# Fitting a minibinder to a DUF4402 domain

A loop-rich surface poses an awkward chemical problem: a binder must cover its nonpolar side chains without leaving exposed backbone groups short of hydrogen-bond partners. The site on this target, a DUF4402 domain-containing protein from Bdellovibrio bacteriovorus, combined such loops with neighboring strands.

Target sequence: MKIQLISASLLLMSLGASAAPNFGDSASAVATQRIVHRLQISKVSDLNFGEASPGDGPVTVMPGVSENTENASFEVRGEPSRLYQIILPANNSVKMLNGNGGADREILIKEFLSFPARAGTLDGTGKSMIFVGAKRDAISNKQKVGDYIGQFYITVVY

Starting minibinder, 87 residues: SREEFLKMKKEVEKLIKELEKAIKEKDSKKVKEVAEKILEKISGISQLQGNLKMVLKSLKEGSTYEKIKEYFEGFVEDFNYYMAELQ

The two are predicted to dock like this:
């Protein structure tokens, strides 16, 4: 029951008691589990190409180093000081649509860009920002007037 | 100060050339040494550290030099972009 049984007298008693046959042996191991903060990402601001007219050339919105009126921005939360990878949409995989789309009602986003590029690190409070820009295609001479909207996804992984 | 910033920028630009050479030569010891020196120079700018820390992590994990080069290129993009935004 008490620690006094673990003393040198306990060792002497166990030596005297072990004459009986044993069919097995035992060992110990330690099980461990580390619990970390889940990696989370949330939108802070949308990507905004502003105004354009039919026939205008392609435009690139740069990611920026801080939130501005054009770049998209995202907050990442997770394990303090931990590295994460940034996965952007594939080139030519996202369209902005006017209504249901169709001829002259679509604008292709050709390439996404981010700051930081490819990988970031969470700060000491478990937070970081990703700023996102993109290059959109030229506007057709026949492009329909109106608002063009498209959804895109940014993925972060440990 | 402005003088300290410009000195740091020049020192990091020199180290970037050394790191690029080390990656091309697949000299893992030199890659580690130069990447760590750059991290010391940029220790106050957390926005620039992720890709370079990924170079070191990828090296430790035995990733391909193609992957290491991708993170190195990400760091160079971040560095050039950040420095241009501050001038």

The binder's helices 3 and 4 faced the target's M62–V65 and P116–R118 loops, along with strand residues including L83, Q85, F115 and A119. All structures and binding changes here were computed, not observed in experiments. Each mutant was built from and compared with the baseline, the best design up to that point. Mutations always refer to the binder.

## 1. E70->L/G74->N

In helix 4, the backbone of E70 hydrogen-bonded to target R118, while G74 grazed target A117 and R118. In simulations of the complex, E70->L/G74->N was predicted to bind less favorably than the baseline and was dropped.

N74 hydrogen-bonded to and rested against target R118, but L70 made no lasting contact, and binder M54 and Y71 lost their packing on target A119. The new bond apparently did not repay these losses.

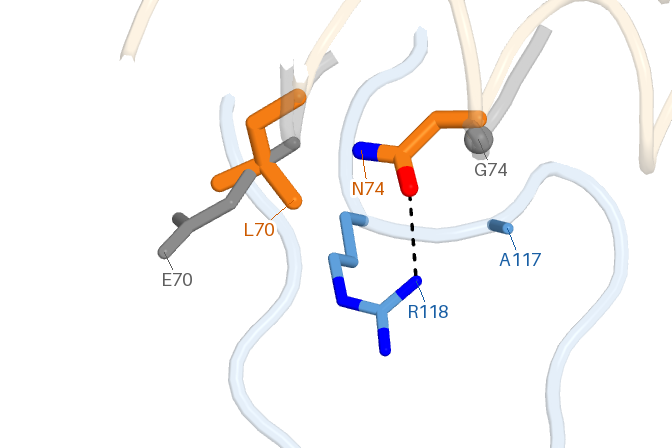
E70->L/G74->N beside target A117 and R118, with old side chains gray, new ones orange and target residues blue. Each close-up shows one of several predicted models, with close polar atoms joined by dashes; the text follows the consensus of the predictions, so the two can differ.

## 2. Q47->V/G74->W

Q47, in helix 3, hydrogen-bonded to the backbone of target V65 and leaned on target F115; G74 lay near target A117 and R118. Under Q47->V/G74->W, predicted binding was worse, and the baseline stood.

V47 packed on target F115 and P116, but its side chain could not hydrogen-bond. W74 covered target A117 and R118, while binder E77 lost its salt bridge to that arginine. Extra packing was probably a poor exchange for these polar links.

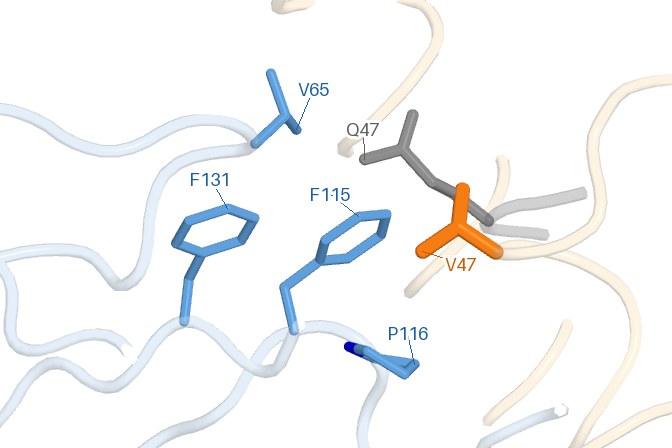
Q47->V with target V65, F115, P116 and F131.

## 3. Q47->V/Y71->S

Q47 linked target V65 and F115, while Y71, in helix 4, hydrogen-bonded to target Q85 and lay against target R118 and A119. According to the structural model, Q47->V/Y71->S greatly decreased predicted binding, and it was discarded.

V47 kept only its packing on target F115, and S71 had no stable partner. Removing the ring likely left a gap, compounding the lost hydrogen bond to target V65.

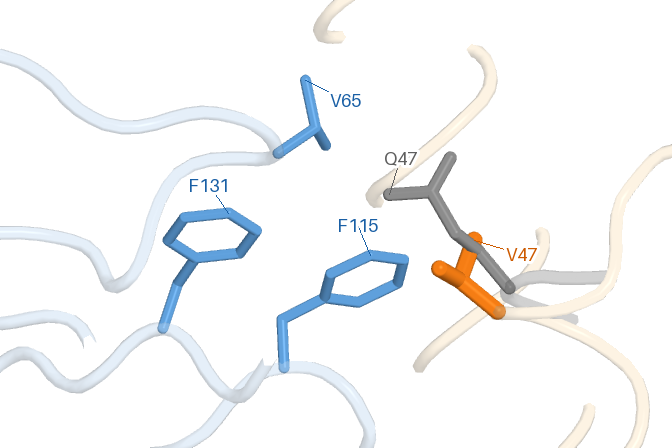
Q47->V with target V65, F115 and F131.

## 4. G50->E/E77->N

G50, in helix 3, skimmed target L83 and A119–T121, and E77, in helix 4, formed a salt bridge with target R118. In simulations, G50->E/E77->N was predicted to bind far less favorably than the baseline, which remained in place.

The model could not place this mutant reliably, so its contacts were unknown. Glutamate may have crowded the space beside the target strand, and neutral asparagine could not form a salt bridge.

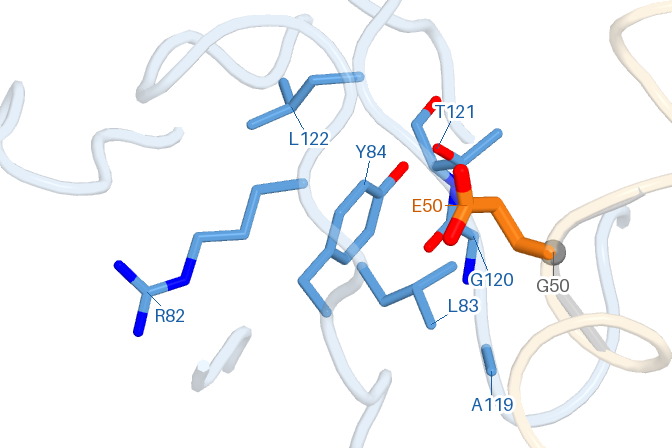
G50->E, laid onto the baseline's pose, near target L83, A119, G120 and T121.

## 5. S46->A/Y82->E

S46, in helix 3, only brushed target T121, whereas Y82, in helix 4, packed against target V65 and F115. Under S46->A/Y82->E, computed binding was much worse, and neither mutation was kept.

A46 made no steady contact, and E82 hardly reached the tyrosine's partners. Binder Q47 also lost its bond to target V65, and binder L48 came off target F115. Putting a charge against this nonpolar patch seemed the likelier cause.

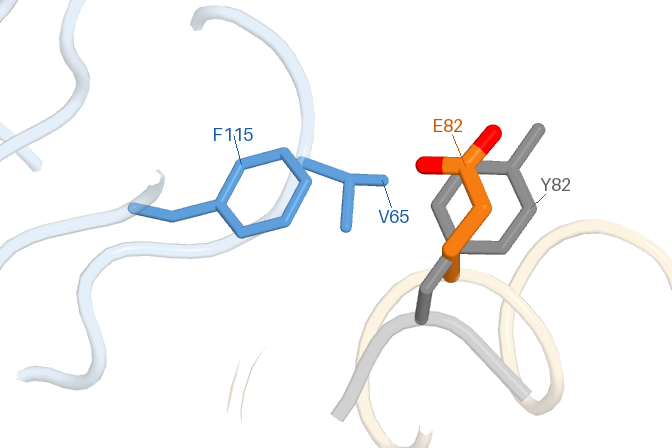
Y82->E with target V65 and F115.

## 6. K53->E/D78->E

K53, in helix 3, rested on target L83. D78, in helix 4, touched target F115 and P116 and hydrogen-bonded to the backbone of target A117. According to the model, K53->E/D78->E sharply decreased expected binding, leaving the baseline unchanged.

No trustworthy pose emerged to explain this. Either the charge reversal or the longer acid could have been responsible.

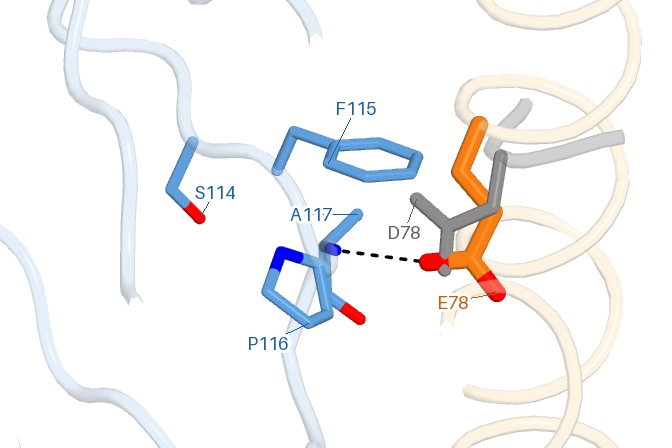
D78->E with target S114, F115, P116 and A117.

## 7. N51->I/M54->L

In helix 3, N51 hydrogen-bonded to the backbone of target A117 and A119, and M54 packed on target L83 and A119. The N51->I/M54->L mutant was computed to bind less favorably than the baseline and was set aside.

I51 made only glancing contacts, and L54 kept target L83 alone. Binder Y71 lost its hold on target Q85 and A119. An amide can both donate and accept hydrogen bonds, so its removal plausibly left the target backbone unsatisfied.

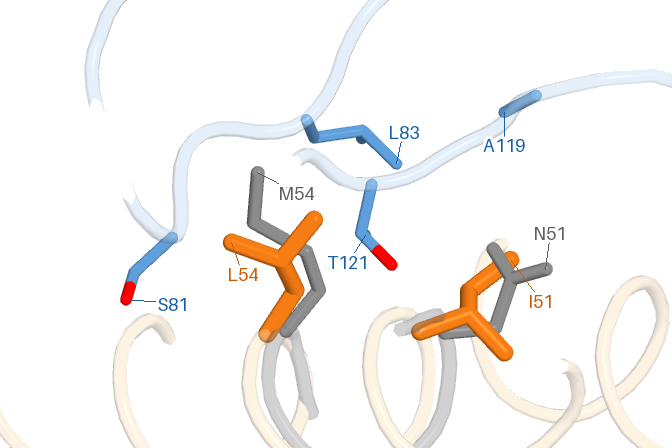
N51->I/M54->L near target L83, A119 and T121, with the old binder laid onto the new pose.

## 8. E70->D/Y81->L

E70 met target R118 through a backbone hydrogen bond. Further along helix 4, Y81 covered target M62–V65 and F115 and hydrogen-bonded to the backbone of target G64. Under E70->D/Y81->L, predicted binding was better, and this mutant became the baseline.

D70 kept the backbone bond and added packing and a salt bridge with target R118. L81 gave up target M62 and the hydrogen bond but retained the other packing. The shorter acid may have positioned its charge better while leucine sufficed for the nonpolar patch, though neither mutation was tested alone.

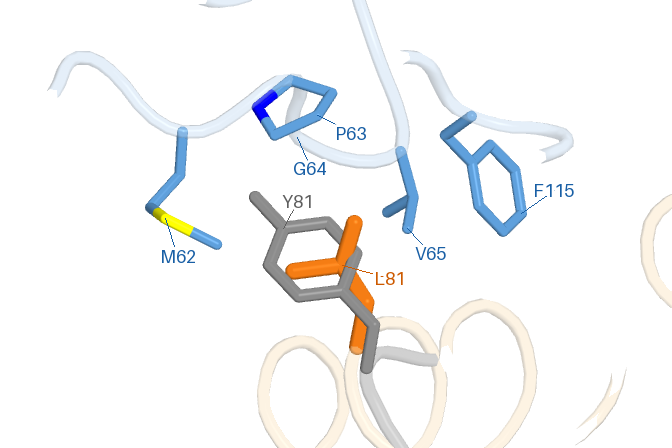
Y81->L with target M62–V65 and F115.

## 9. E73->K/D78->E

E73, in helix 4, scarcely touched target R118, while D78 sat against target F115 and P116 and bonded to the backbone of target A117. In the structural model, E73->K/D78->E greatly decreased predicted binding, so it was not carried forward.

K73 stayed peripheral, and E78 kept the hydrogen bond but lost target P116. These small changes did not fully explain the drop. Lysine near the target's arginine may have been repelled, or the longer acid may have fitted poorly.

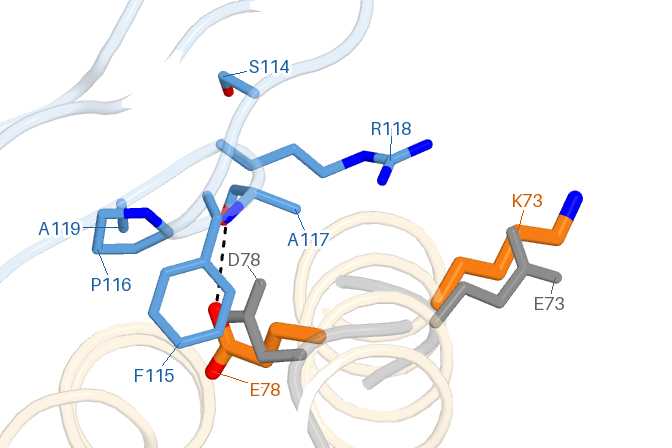
E73->K/D78->E with target S114–A119.

## 10. G50->W/E85->T

G50 lay close to target L83 and A119–T121, and E85, in helix 4, packed on target V65. Simulations predicted that G50->W/E85->T would bind far less favorably than the baseline, and it was dropped.

T85 still touched target V65, and W50 pressed on target P116, G120 and T121. However, binder Q47 and Y82 lost their interactions with target V65, and binder L48 left target F115. The bulky ring probably wedged the surfaces apart, consistent with crowding in the G50->E mutant.

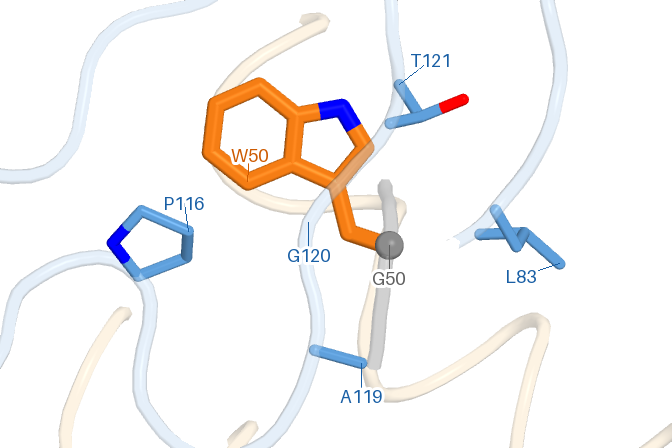
G50->W with target L83, P116 and A119–T121.

## 11. Q47->P/K67->V

Q47 engaged target F115 and the backbone of target V65; K67, in helix 4, had no regular partner. Under Q47->P/K67->V, modelled binding was far worse, and the baseline held.

The binder adopted a different pose, with P47 on target M62 and V67 on target L83. Proline lacks glutamine's amide side chain and tends to distort helices, either of which could have prompted the shift.

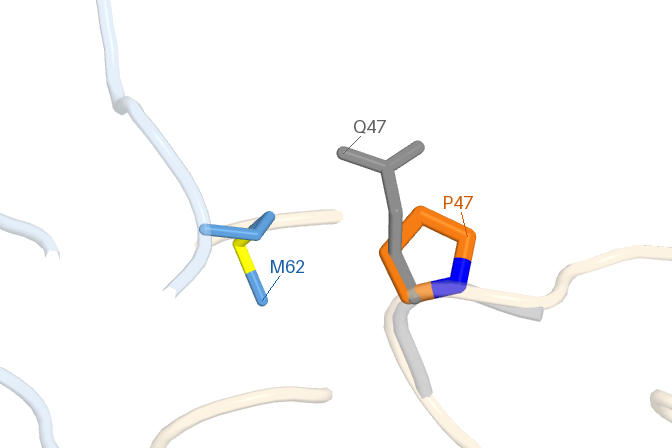
Q47->P near target M62, with the old binder laid onto the new pose.

## 12. S46->L/Y71->F

S46 grazed target T121, while Y71 hydrogen-bonded to target Q85 and packed on target R118 and A119. According to the model, S46->L/Y71->F increased predicted binding, and both mutations entered the baseline.

L46 reached target T121 and D123. F71 retained the ring's contacts and now packed against target Q85, and binder K57 settled on target L83, as in the starting design. Leucine may have extended the buried surface, and the tyrosine hydroxyl appeared dispensable, but their contributions could not be separated.

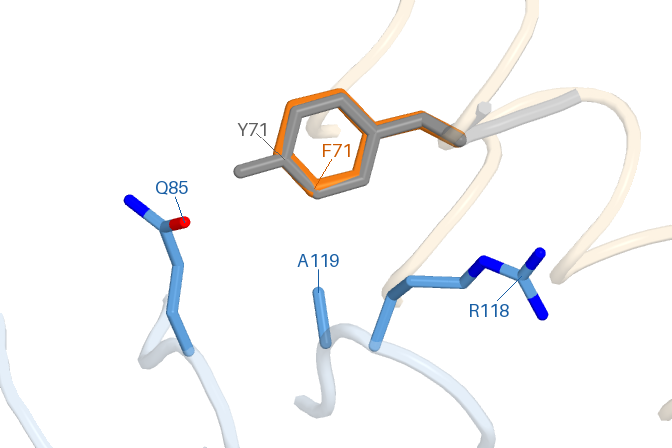
Y71->F with target Q85, R118 and A119.

## 13. Q47->E/F71->Y

Q47 bonded to the backbone of target V65 and touched target F115; F71 lay against target Q85, R118 and A119. In the simulated complex, Q47->E/F71->Y was predicted to bind less favorably than the baseline and was rejected.

Y71 regained its hydrogen bond to target Q85, but binder K57 left target L83. E47 kept target F115 and lost the backbone bond, perhaps because a carboxylate cannot donate a hydrogen as an amide can.

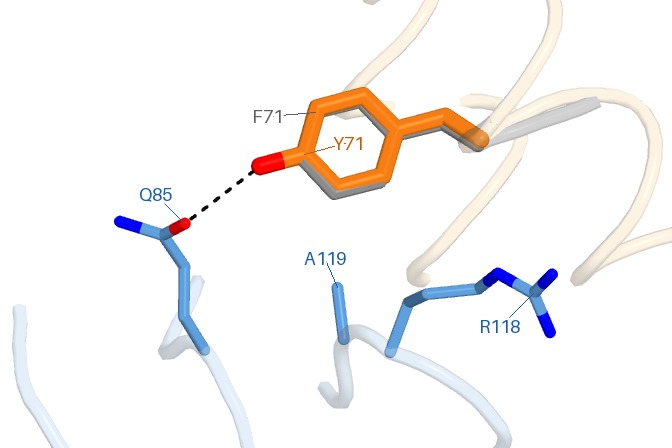
F71->Y with target Q85, R118 and A119.

## 14. N51->L/F71->Y

N51 bonded to the backbone of target A117 and A119, near where F71 met target Q85, R118 and A119. Under N51->L/F71->Y, predicted binding was much worse, and the baseline was retained.

L51 packed along target A117–A119 without hydrogen bonds, and Y71 merely brushed target Q85. Binder K57 and L81 lost target L83 and P63, respectively. As in the N51->I mutant, the ring at binder position 71 lost contacts, suggesting that asparagine helped seat this region.

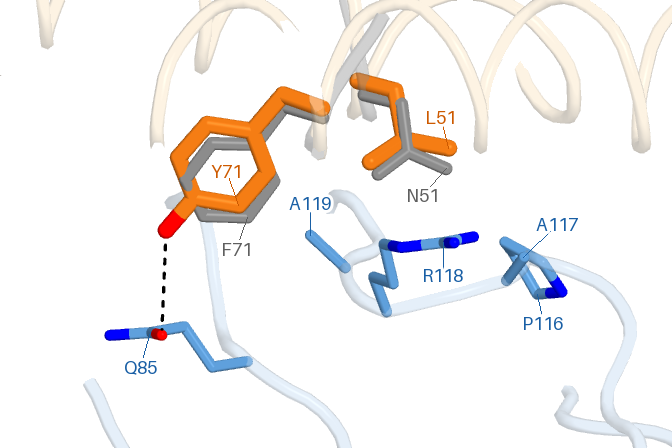
N51->L/F71->Y with target Q85 and P116–A119.

## 15. D78->Y/L81->M

D78 nestled against target F115–A117 and bonded to the backbone of target A117, while L81 covered target P63–V65 and F115. According to the structural model, D78->Y/L81->M greatly decreased expected binding, and it was discarded.

The pose was too uncertain to interpret. Tyrosine may have been too large for the aspartate's niche, which would agree with both D78->E mutants, although methionine could have contributed.

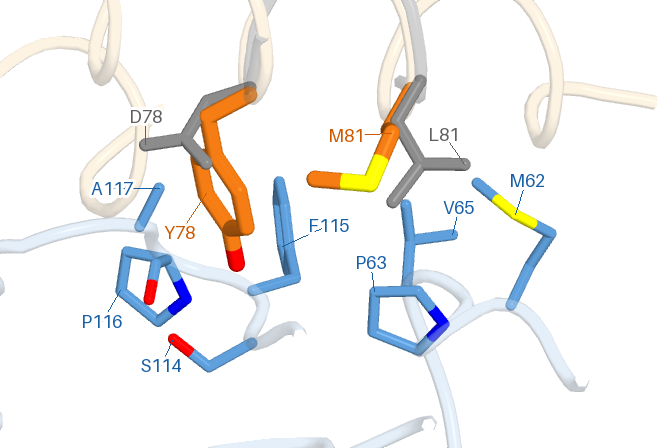
D78->Y/L81->M, laid onto the baseline's pose, near target P63, V65 and F115–A117.

## The final design and what the target favored

The best design was mutant 12, carrying S46->L/E70->D/Y71->F/Y81->L. It was predicted to bind far better than the start, with a confidently modelled interface.

Final sequence: SREEFLKMKKEVEKLIKELEKAIKEKDSKKVKEVAEKILEKISGILQLQGNLKMVLKSLKEGSTYEKIKDFFEGFVEDFNLYMAELQ

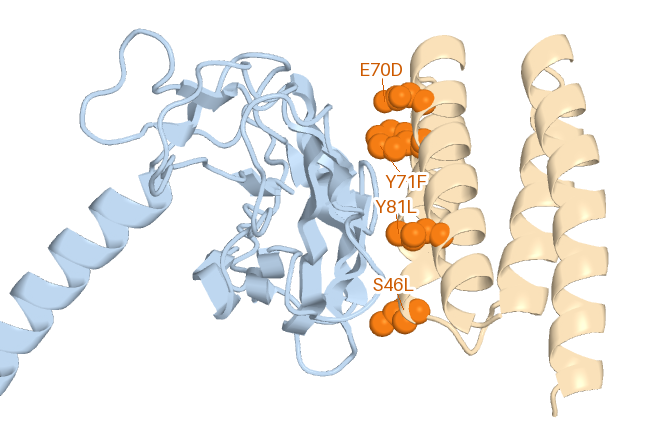
The final complex, with the target pale blue, the binder pale orange and side chains that differ from the start as orange spheres.

Because mutations came in pairs, preferences at single positions remained inferences. The predictions favored closely fitted polar side chains facing the target's backbone: amides at binder Q47 and N51, and a short acid at binder D78. Around target R118, they favored the binder acids D70 and E77 and an aromatic ring at position 71.

Packing completed the interface. Binder L48, L81 and Y82 covered the patch around target V65 and F115, binder K53, M54 and K57 met target L83, and binder L46 reached target T121 and D123.

The predictions argued against enlarging binder G50, G74 or D78, shrinking the ring at position 71 to serine, or placing an acid at position 82. They also consistently disfavored mutants that traded the amides at binder positions 47 and 51 for nonpolar side chains, even where new packing appeared.